# Substitutions in a nanobody designed against a PemK-like toxin

The target was the PemK-like, MazF-like toxin of a type II toxin-antitoxin system.

Target sequence: MAQRIVRRGSIVLVRYPFTDLSNTKVRPAVVLTPDHLIRRLDDVLCLFVSSSIPAELLPTDFILEPGNSSFPGAGLKYRSVFRTHKLALLDKSLVLRVLGELDRDLMNEIEERLQIVLGL

Starting nanobody, numbered sequentially along the chain: QLQLQESGPGLVKPSETLSLTCTVSGGSVSDLDYSWGWIRQPPGKGLEWIGHIYYRVGTEYNPSLENRVTISVDTSKNQFSLKLSSVTAADTAVYYCARGDLFRDGEDGFDYRGQGTLVTVSS

Backbone model:
Amino acid sequence: MAQRIVRRGSIVLVRYPFTDLSNTKVRPAVVLTPDHLIRRLDDVLCLFVSSSIPAELLPTDFILEPGNSSFPGAGLKYRSVFRTHKLALLDKSLVLRVLGELDRDLMNEIEERLQIVLGL
Amino acid sequence: QLQLQESGPGLVKPSETLSLTCTVSGGSVSDLDYSWGWIRQPPGKGLEWIGHIYYRVGTEYNPSLENRVTISVDTSKNQFSLKLSSVTAADTAVYYCARGDLFRDGEDGFDYRGQGTLVTVSS
């Protein structure tokens, strides 16, 4: 069971259906939905976290290195890329476990890139 | 450290059920950070994914095999297993048990596998 307190910035393990809906995959993601909306909605907006670093990075990508002083709090295991265009709206029941959370500095990096990807 | 060892009969008759067990040492089948699965390599062919199990979450199977495959976990013995029913000669292959790391994507789904065991389907 996931921890009861899922917040904006939580790193969570989610079950995500593949596009063909015949298979699922369990993978980490960061929750982006603001806390007050989390309490009211049946779903959460998530940004997937990947350990597969793309050959060509976009200006909207953010890489979190294991050597970053904020890395241990995230609850991840490997160098990770946050590709800010990789968003998904997931039913809360698909959130399996809270792994950790991003601190303010890391969330600022993500938020700056999200503004670009969303045209804001 | 982590070791995965396949065990089971090397010869199975057509129409019967192929049954293999993977014994895990240096790790735990109940560890929520991993999935546990099976792949096979028929003679002269590439690797074929069979399926995997996420402890207490569920299973995923190759659609071409899903009506014949069952993967299960025995936490008391730290093992997981494969049952493949109604086998034919086409199911002759080297079978590998494997572990997938849920924190790594973009891989073939597995980051560690056993030595493999040949299963021959023959009368």
């Amino acid at each position: 069971m996931a921890q009861r307190i899922v917040r904006r910035g939580s790193i969570v393990l989610v079950r995500y259906p593949f596009t063909d809906l015949s298979n699922t995959k369990v993978r980490p993601a960061v929750v982006l939905t603001p806390d007050h909306l989390i309490r009211r909605l049946d779903d959460v907006l998530c940004l997937f976290v990947s350990s597969s670093i793309p050959a060509e990075l976009l200006p909207t990508d953010f890489i979190l290195e294991p050597g970053n002083s904020s890395f241990p709090g995230a609850g991840l295991k490997y160098r990770s890329v946050f590709r800010t265009h990789k968003l998904a709206l997931l039913d809360k029941s698909l959130v399996l476990r809270v792994l950790g959370e991003l601190d303010r500095d890391l969330m600022n990096e993500i938020e700056e890139r999200l503004q670009i990807v969303l045209g804001l | 450290q982590l070791q995965l060892q396949e065990s089971g009969p090397g010869l199975v008759k057509p129409s019967e059920t192929l049954s293999l067990t993977c014994t895990v040492s240096g790790g735990s089948v109940s560890d929520l950070d991993y999935s546990w699965g099976w792949i096979r390599q028929p003679p002269g062919k590439g690797l074929e994914w069979i399926g995997h199990i996420y402890y207490r979450v569920g299973t995923e199977y190759n659609p071409s095999l899903e009506n014949r495959v069952t993967i299960s976990v025995d936490t008391s013995k730290n093992q997981f297993s494969l049952k493949l029913s109604s086998v034919t000669a086409a199911d002759t292959a080297v079978y590998y048990c494997a572990r997938g790391d849920l924190f790594r994507d973009g891989e073939d789904g597995f980051d560690y596998r056993g030595q493999g065991t040949l299963v021959t389907v023959s009368s």

Every structure and binding outcome here was computed, with no experimental measurement behind it.

1. The first mutant changed the binder's E to Y at position 60 and G to L at position 106, and was predicted to bind about as well as the start. In CDR2, E60 had hydrogen-bonded to target T24 and the backbone of K25. Y60 instead lay against target R15, while binder W49 reached target S22, which may have offset the lost bonds. Position 106, in CDR3, only grazed the target either way. The starting design remained the incumbent, the best so far.

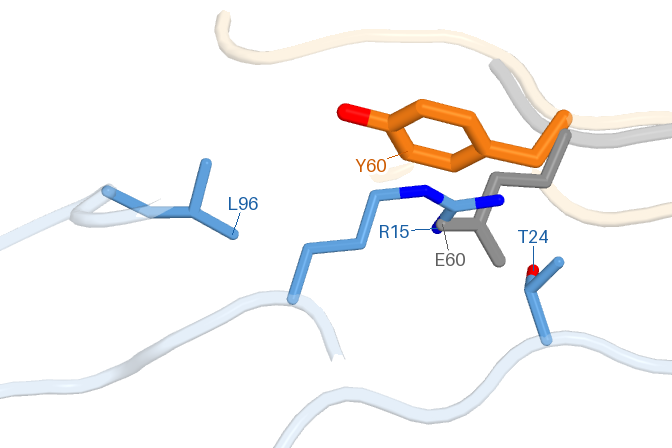
E to Y at position 60 near target R15, T24 and L96, with the old binder laid onto the new pose (old side chain gray, new orange, target residues blue). These views use one predicted model apiece and draw its polar contacts as dashes; the discussion ignores those that don't recur across predictions.

2. With V to Q at position 57 and D to V at position 101, predicted binding dropped sharply. Binder V57 had made a hydrophobic contact with target L96, and binder D101 had hydrogen-bonded to target Y78. The mutant could not be placed reliably on the target. Either a polar group beside leucine or the loss of tyrosine's bonding partner could have been responsible.

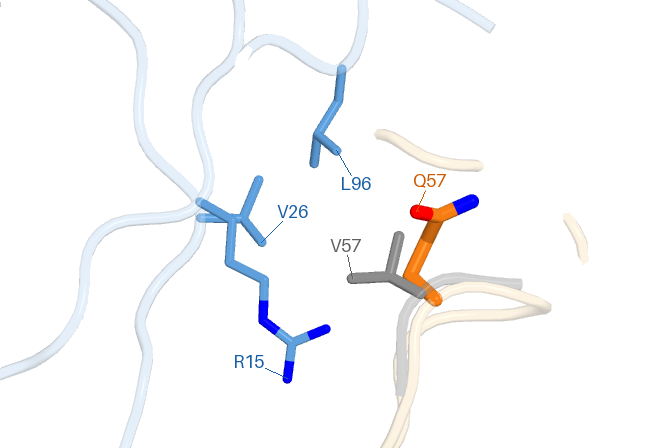
V to Q at position 57, laid onto the earlier design's pose, with target R15, V26 and L96.

3. Changing Y to E at position 54 and F to S at position 103 left the binder holding far less tightly in the prediction. Its Y54 had rested on target V26, and its F103 against target L76, K77, Y78 and L99. No dependable structure emerged. Both substitutions replaced an aromatic ring with a smaller, more polar group, which probably cost hydrophobic packing.

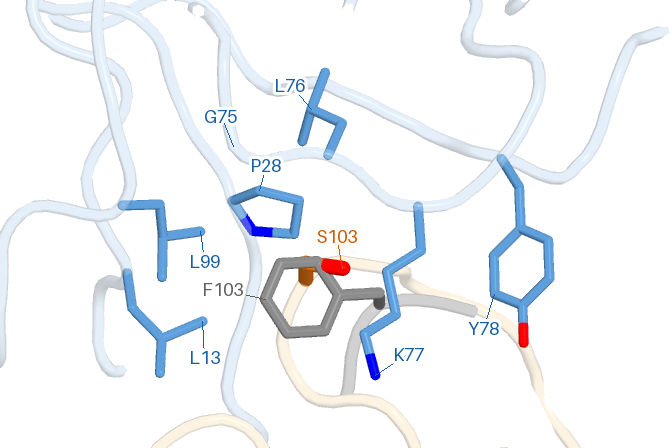
F to S at position 103, with target L76, K77, Y78 and L99.

4. On its own, L to I at position 32 made little difference to predicted binding. This CDR1 residue sat against target R97 in both forms, and I32 added a hydrogen bond to it through the backbone. The similarly sized side chains seemed interchangeable here, and the incumbent kept L32.

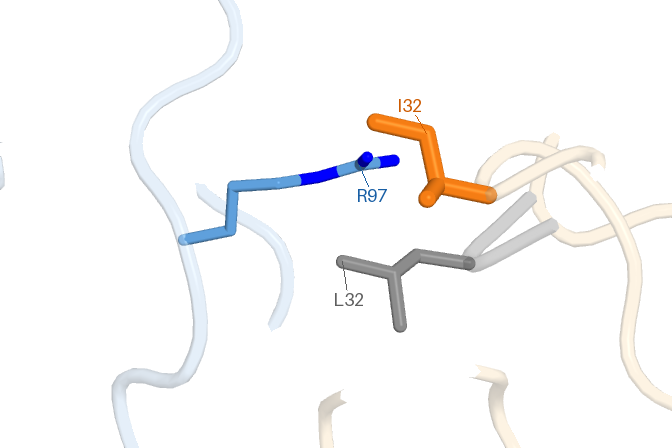
L to I at position 32, beside target R97.

5. Given L to K at position 32 and D to N at position 101, computed binding fell, and the binder's placement became uncertain. Lysine would bring a positive charge toward target R97, where leucine had been neutral. Asparagine would remove the charge from the group that bonded to target Y78. Either could explain the decline.

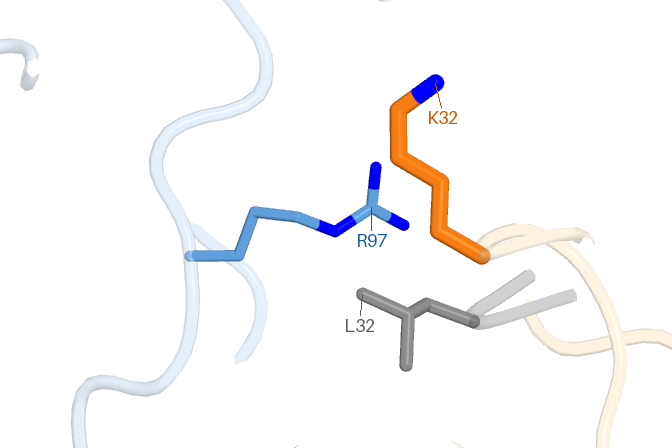
L to K at position 32, beside target R97.

6. Substituting L to F at position 102 left the modelled grip about as tight as before. In CDR3, L102 had only brushed target L13, V26, R27 and P28. The larger F102 settled against L13 and V26, and binder R104 gained a hydrogen bond to target Y78. These additions brought no clear benefit, so the incumbent stood.

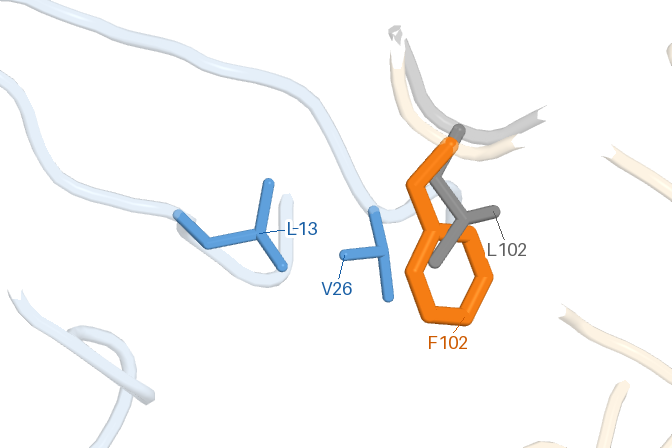
L to F at position 102, with target L13 and V26.

7. A mutant carrying E to D at position 60 and F to L at position 103 was predicted to bind much like the incumbent. D60 gave up glutamate's hydrogen bonds but stayed against target T24 and formed a salt bridge with target R15. L103 kept target K77, Y78 and L99 while trading L76 for L13. The substitutions may have been neutral or may have cancelled out, and the mutant was set aside.

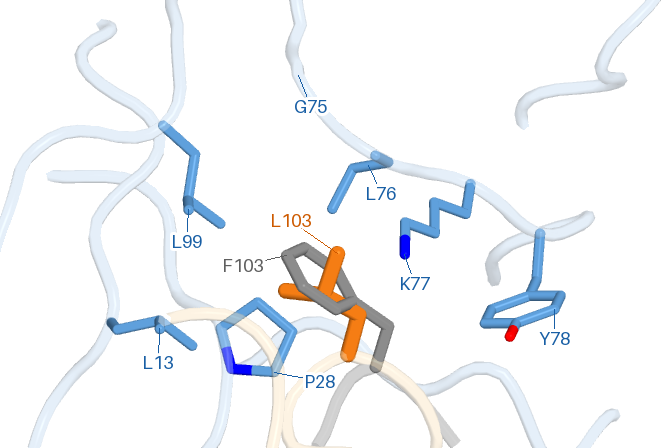
F to L at position 103, with target L13, L76, K77, Y78 and L99.

8. With L to Q at position 32 and E to K at position 60, expected binding fell steeply. L32 had leaned on target R97, and E60 had bonded to target T24 and K25, but the mutant's contacts could not be assigned. Lysine near target R15 suggested charge repulsion, although the glutamine may also have contributed.

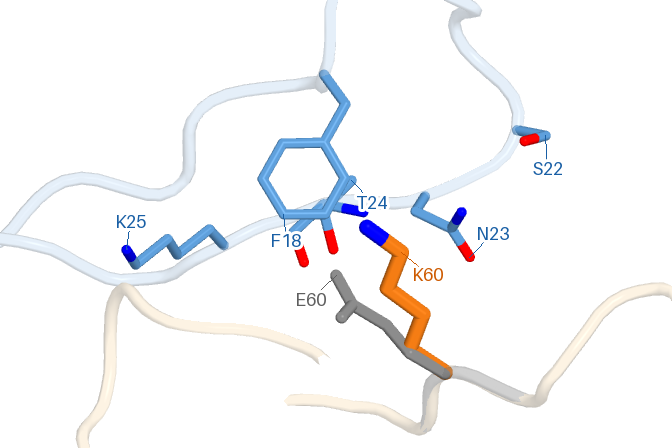
E to K at position 60, laid onto the earlier design's pose, with target S22, N23, T24 and K25.

9. Together, E to D at position 60 and L to F at position 102 left the nanobody with tighter predicted binding. D60 again exchanged hydrogen bonds for a salt bridge to target R15, and F102 again filled in against target L13 and V26. Binder W49 reached target S22, and binder Y54 bonded to the backbone of target T24. Meanwhile, binder L32 lost its packing against target R97, and binder D105 its salt bridge to target R27. Since F102 alone had changed little, the gain seemed to need D60, perhaps in partnership with the ring. This mutant became the incumbent.

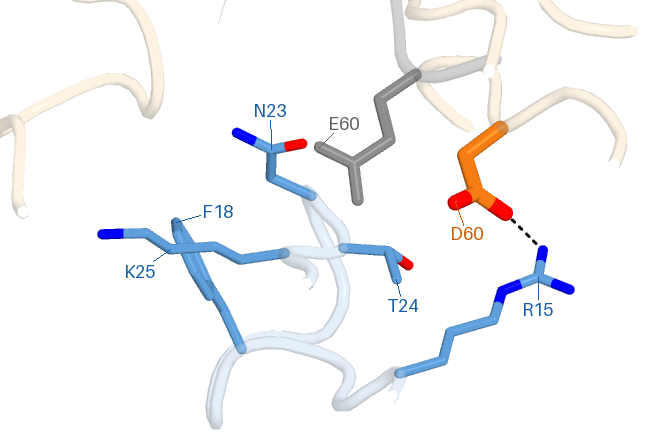
E to D at position 60, with target R15, T24 and K25.

10. In the new incumbent, Y to T at position 54 and D to T at position 105 were predicted to make binding far worse, and gave no trustworthy complex. Y54 had touched target T24 and V26. D105 had formed a salt bridge with target K25 and hydrogen bonds along the target's S50, S51 and S52 loop. Uncharged threonine probably could not sustain that network, though the two substitutions were not separated.

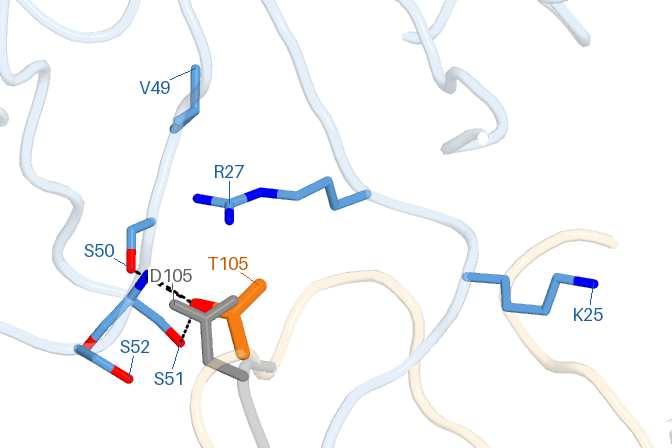
D to T at position 105, with target K25, R27, S50, S51 and S52.

11. Given F to W at position 103 and D to H at position 105, modelled binding dropped heavily, with no reliable arrangement of the two proteins. Tryptophan may have been too bulky for phenylalanine's place among target L76, K77, Y78 and L99. Histidine removed the negative charge facing target K25 and could have disturbed the bonds to the serine loop.

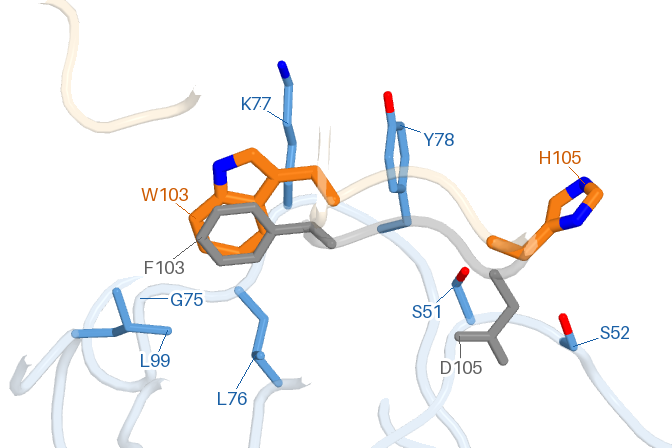
F to W at position 103 and D to H at position 105, with target S51, S52, L76, K77, Y78 and L99.

12. Changing D to W at position 101 and F to L at position 103 left the predicted hold much weaker. The new contacts could not be read with confidence. A large indole replaced the small acid bonded to target Y78, while leucine replaced a ring lying against that same tyrosine, so both substitutions may have unsettled one patch.

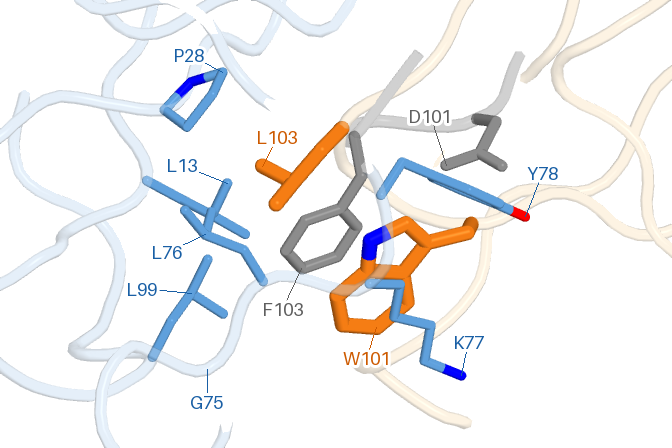
D to W at position 101 and F to L at position 103, with target L76, K77, Y78 and L99.

13. Taken alone, F to L at position 103 made the nanobody bind worse in the prediction. L103 retained target L76, K77 and Y78 but touched P28 in place of L99. Farther away, binder W49 lost target S22, and target T24 lost its bond to binder Y54 and its packing with binder D60. The ring may therefore have helped seat the whole binder. The decline was milder than in the previous mutant, suggesting that W101 had done harm of its own.

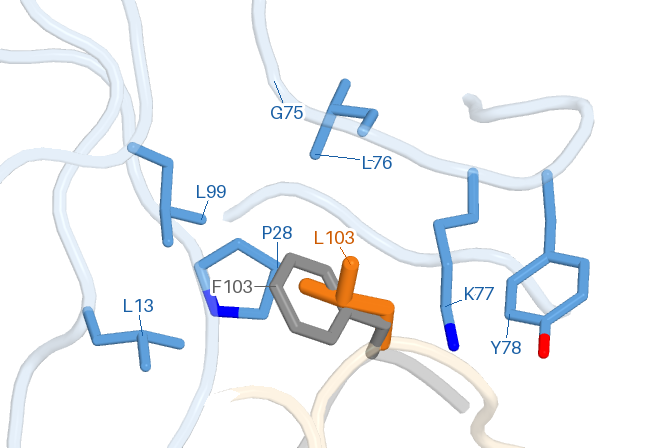
F to L at position 103, with target P28, L76, K77, Y78 and L99.

14. With Y to V at position 54, computed binding rose. Valine gave up tyrosine's hydrogen bond to the backbone of target T24 and only skimmed target V26, so the local contacts did not explain the gain. Elsewhere, binder W49 came against target T24 and binder D60 against target R15, while binder D105 lost a bond to the backbone of target S51. The smaller residue may have let its neighbors settle closer. V54 was carried forward in the incumbent.

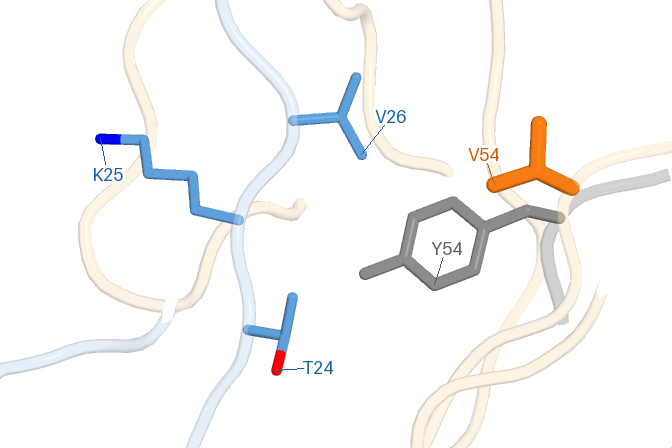
Y to V at position 54, with target T24, K25 and V26.

15. With V54 in place, F to L at position 103 left the binder far less tightly bound in the prediction. F103 had still been lying against target L76, K77, Y78 and L99, whereas the leucine mutant had no convincing placement. The same substitution cost more here than alongside Y54, perhaps because the interface now depended more on this ring.

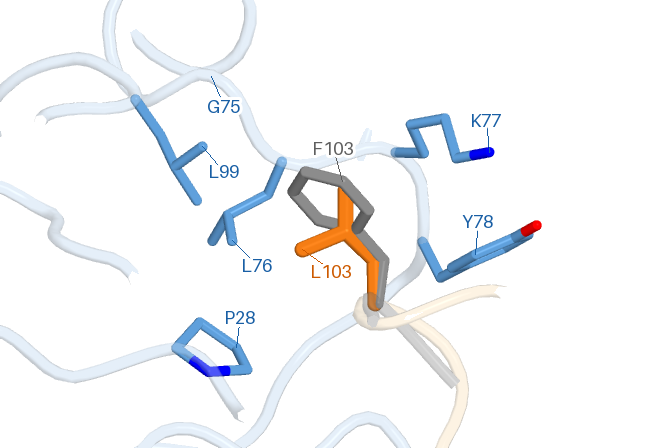
F to L at position 103, with target P28, G75, L76, K77, Y78 and L99.

16. The combination of L to I at position 32 and G to T at position 106 was predicted to improve binding. I32 kept leucine's backbone hydrogen bond to target R97 and restored packing there. T106 kept glycine's backbone bond to target K25, and binder E107 added another. Binder D105 exchanged its earlier contacts with target S52 for a bond through its own backbone. Threonine may have steadied CDR3, but neither substitution was tested alone in this background. Both entered the incumbent.

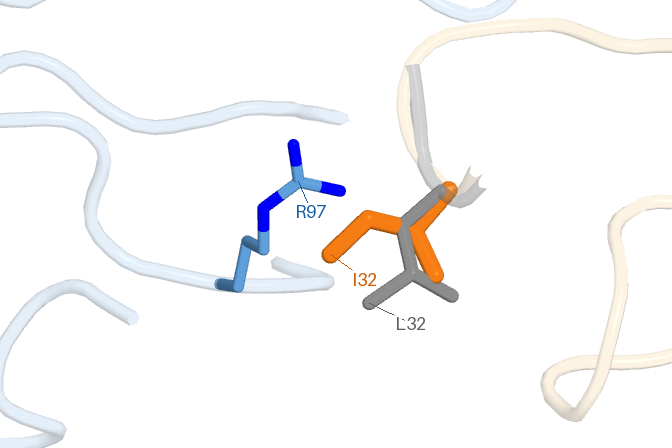
L to I at position 32, with target R97.

17. Given D to L at position 101, predicted binding dropped a long way, and no credible complex was found. D101 had rested against target Y78 and hydrogen-bonded to it. Leucine has a similar branched shape but no charge or side-chain hydrogen bonding, which suggested that this position needed the acid's polar chemistry. The incumbent kept D101.

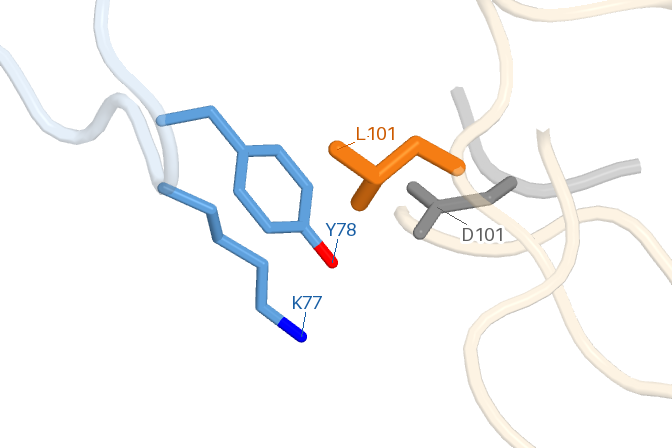
D to L at position 101, with target K77 and Y78.

The best design overall was mutant 16, with far better predicted binding than the start. It carried L to I at position 32, Y to V at position 54, E to D at position 60, L to F at position 102 and G to T at position 106.

Final sequence: QLQLQESGPGLVKPSETLSLTCTVSGGSVSDIDYSWGWIRQPPGKGLEWIGHIVYRVGTDYNPSLENRVTISVDTSKNQFSLKLSSVTAADTAVYYCARGDFFRDTEDGFDYRGQGTLVTVSS

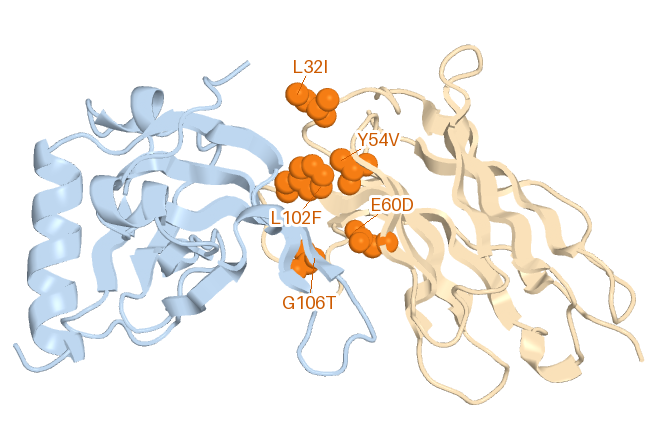
The whole final complex, with the target pale blue, the binder pale orange and the side chains that differ from the start as orange spheres.

Against this target, the predictions favored a CDR3 that combined aromatic rings with small acids. Binder F103 lay against target L76, K77, Y78 and L99, and binder F102 covered the strand residues L13 and V26 of the target. Flanking them, D101 hydrogen-bonded to target Y78, while D105 engaged the target's serine loop and a nearby positive charge, K25 or R27. The backbone of binder residues 106 to 108 bonded to target K25 and N23.

Outside CDR3, the favored design matched acids to the target's basic residues, with binder D60 facing R15 and binder D33 facing K77 and R97. Hydrophobic binder residues supplied packing: I32 on target R97, V57 on target L96, and framework W49 along target S22 to T24. At position 54, valine was preferred to tyrosine despite touching less.

The predictions argued most directly against leucine at binder positions 101 and 103. Every mutant that replaced D101 or D105 fared worse, as did those with lysine at 60, lysine or glutamine at 32, or glutamine at 57. Most of these came from paired substitutions, so the case against each individual residue was less certain.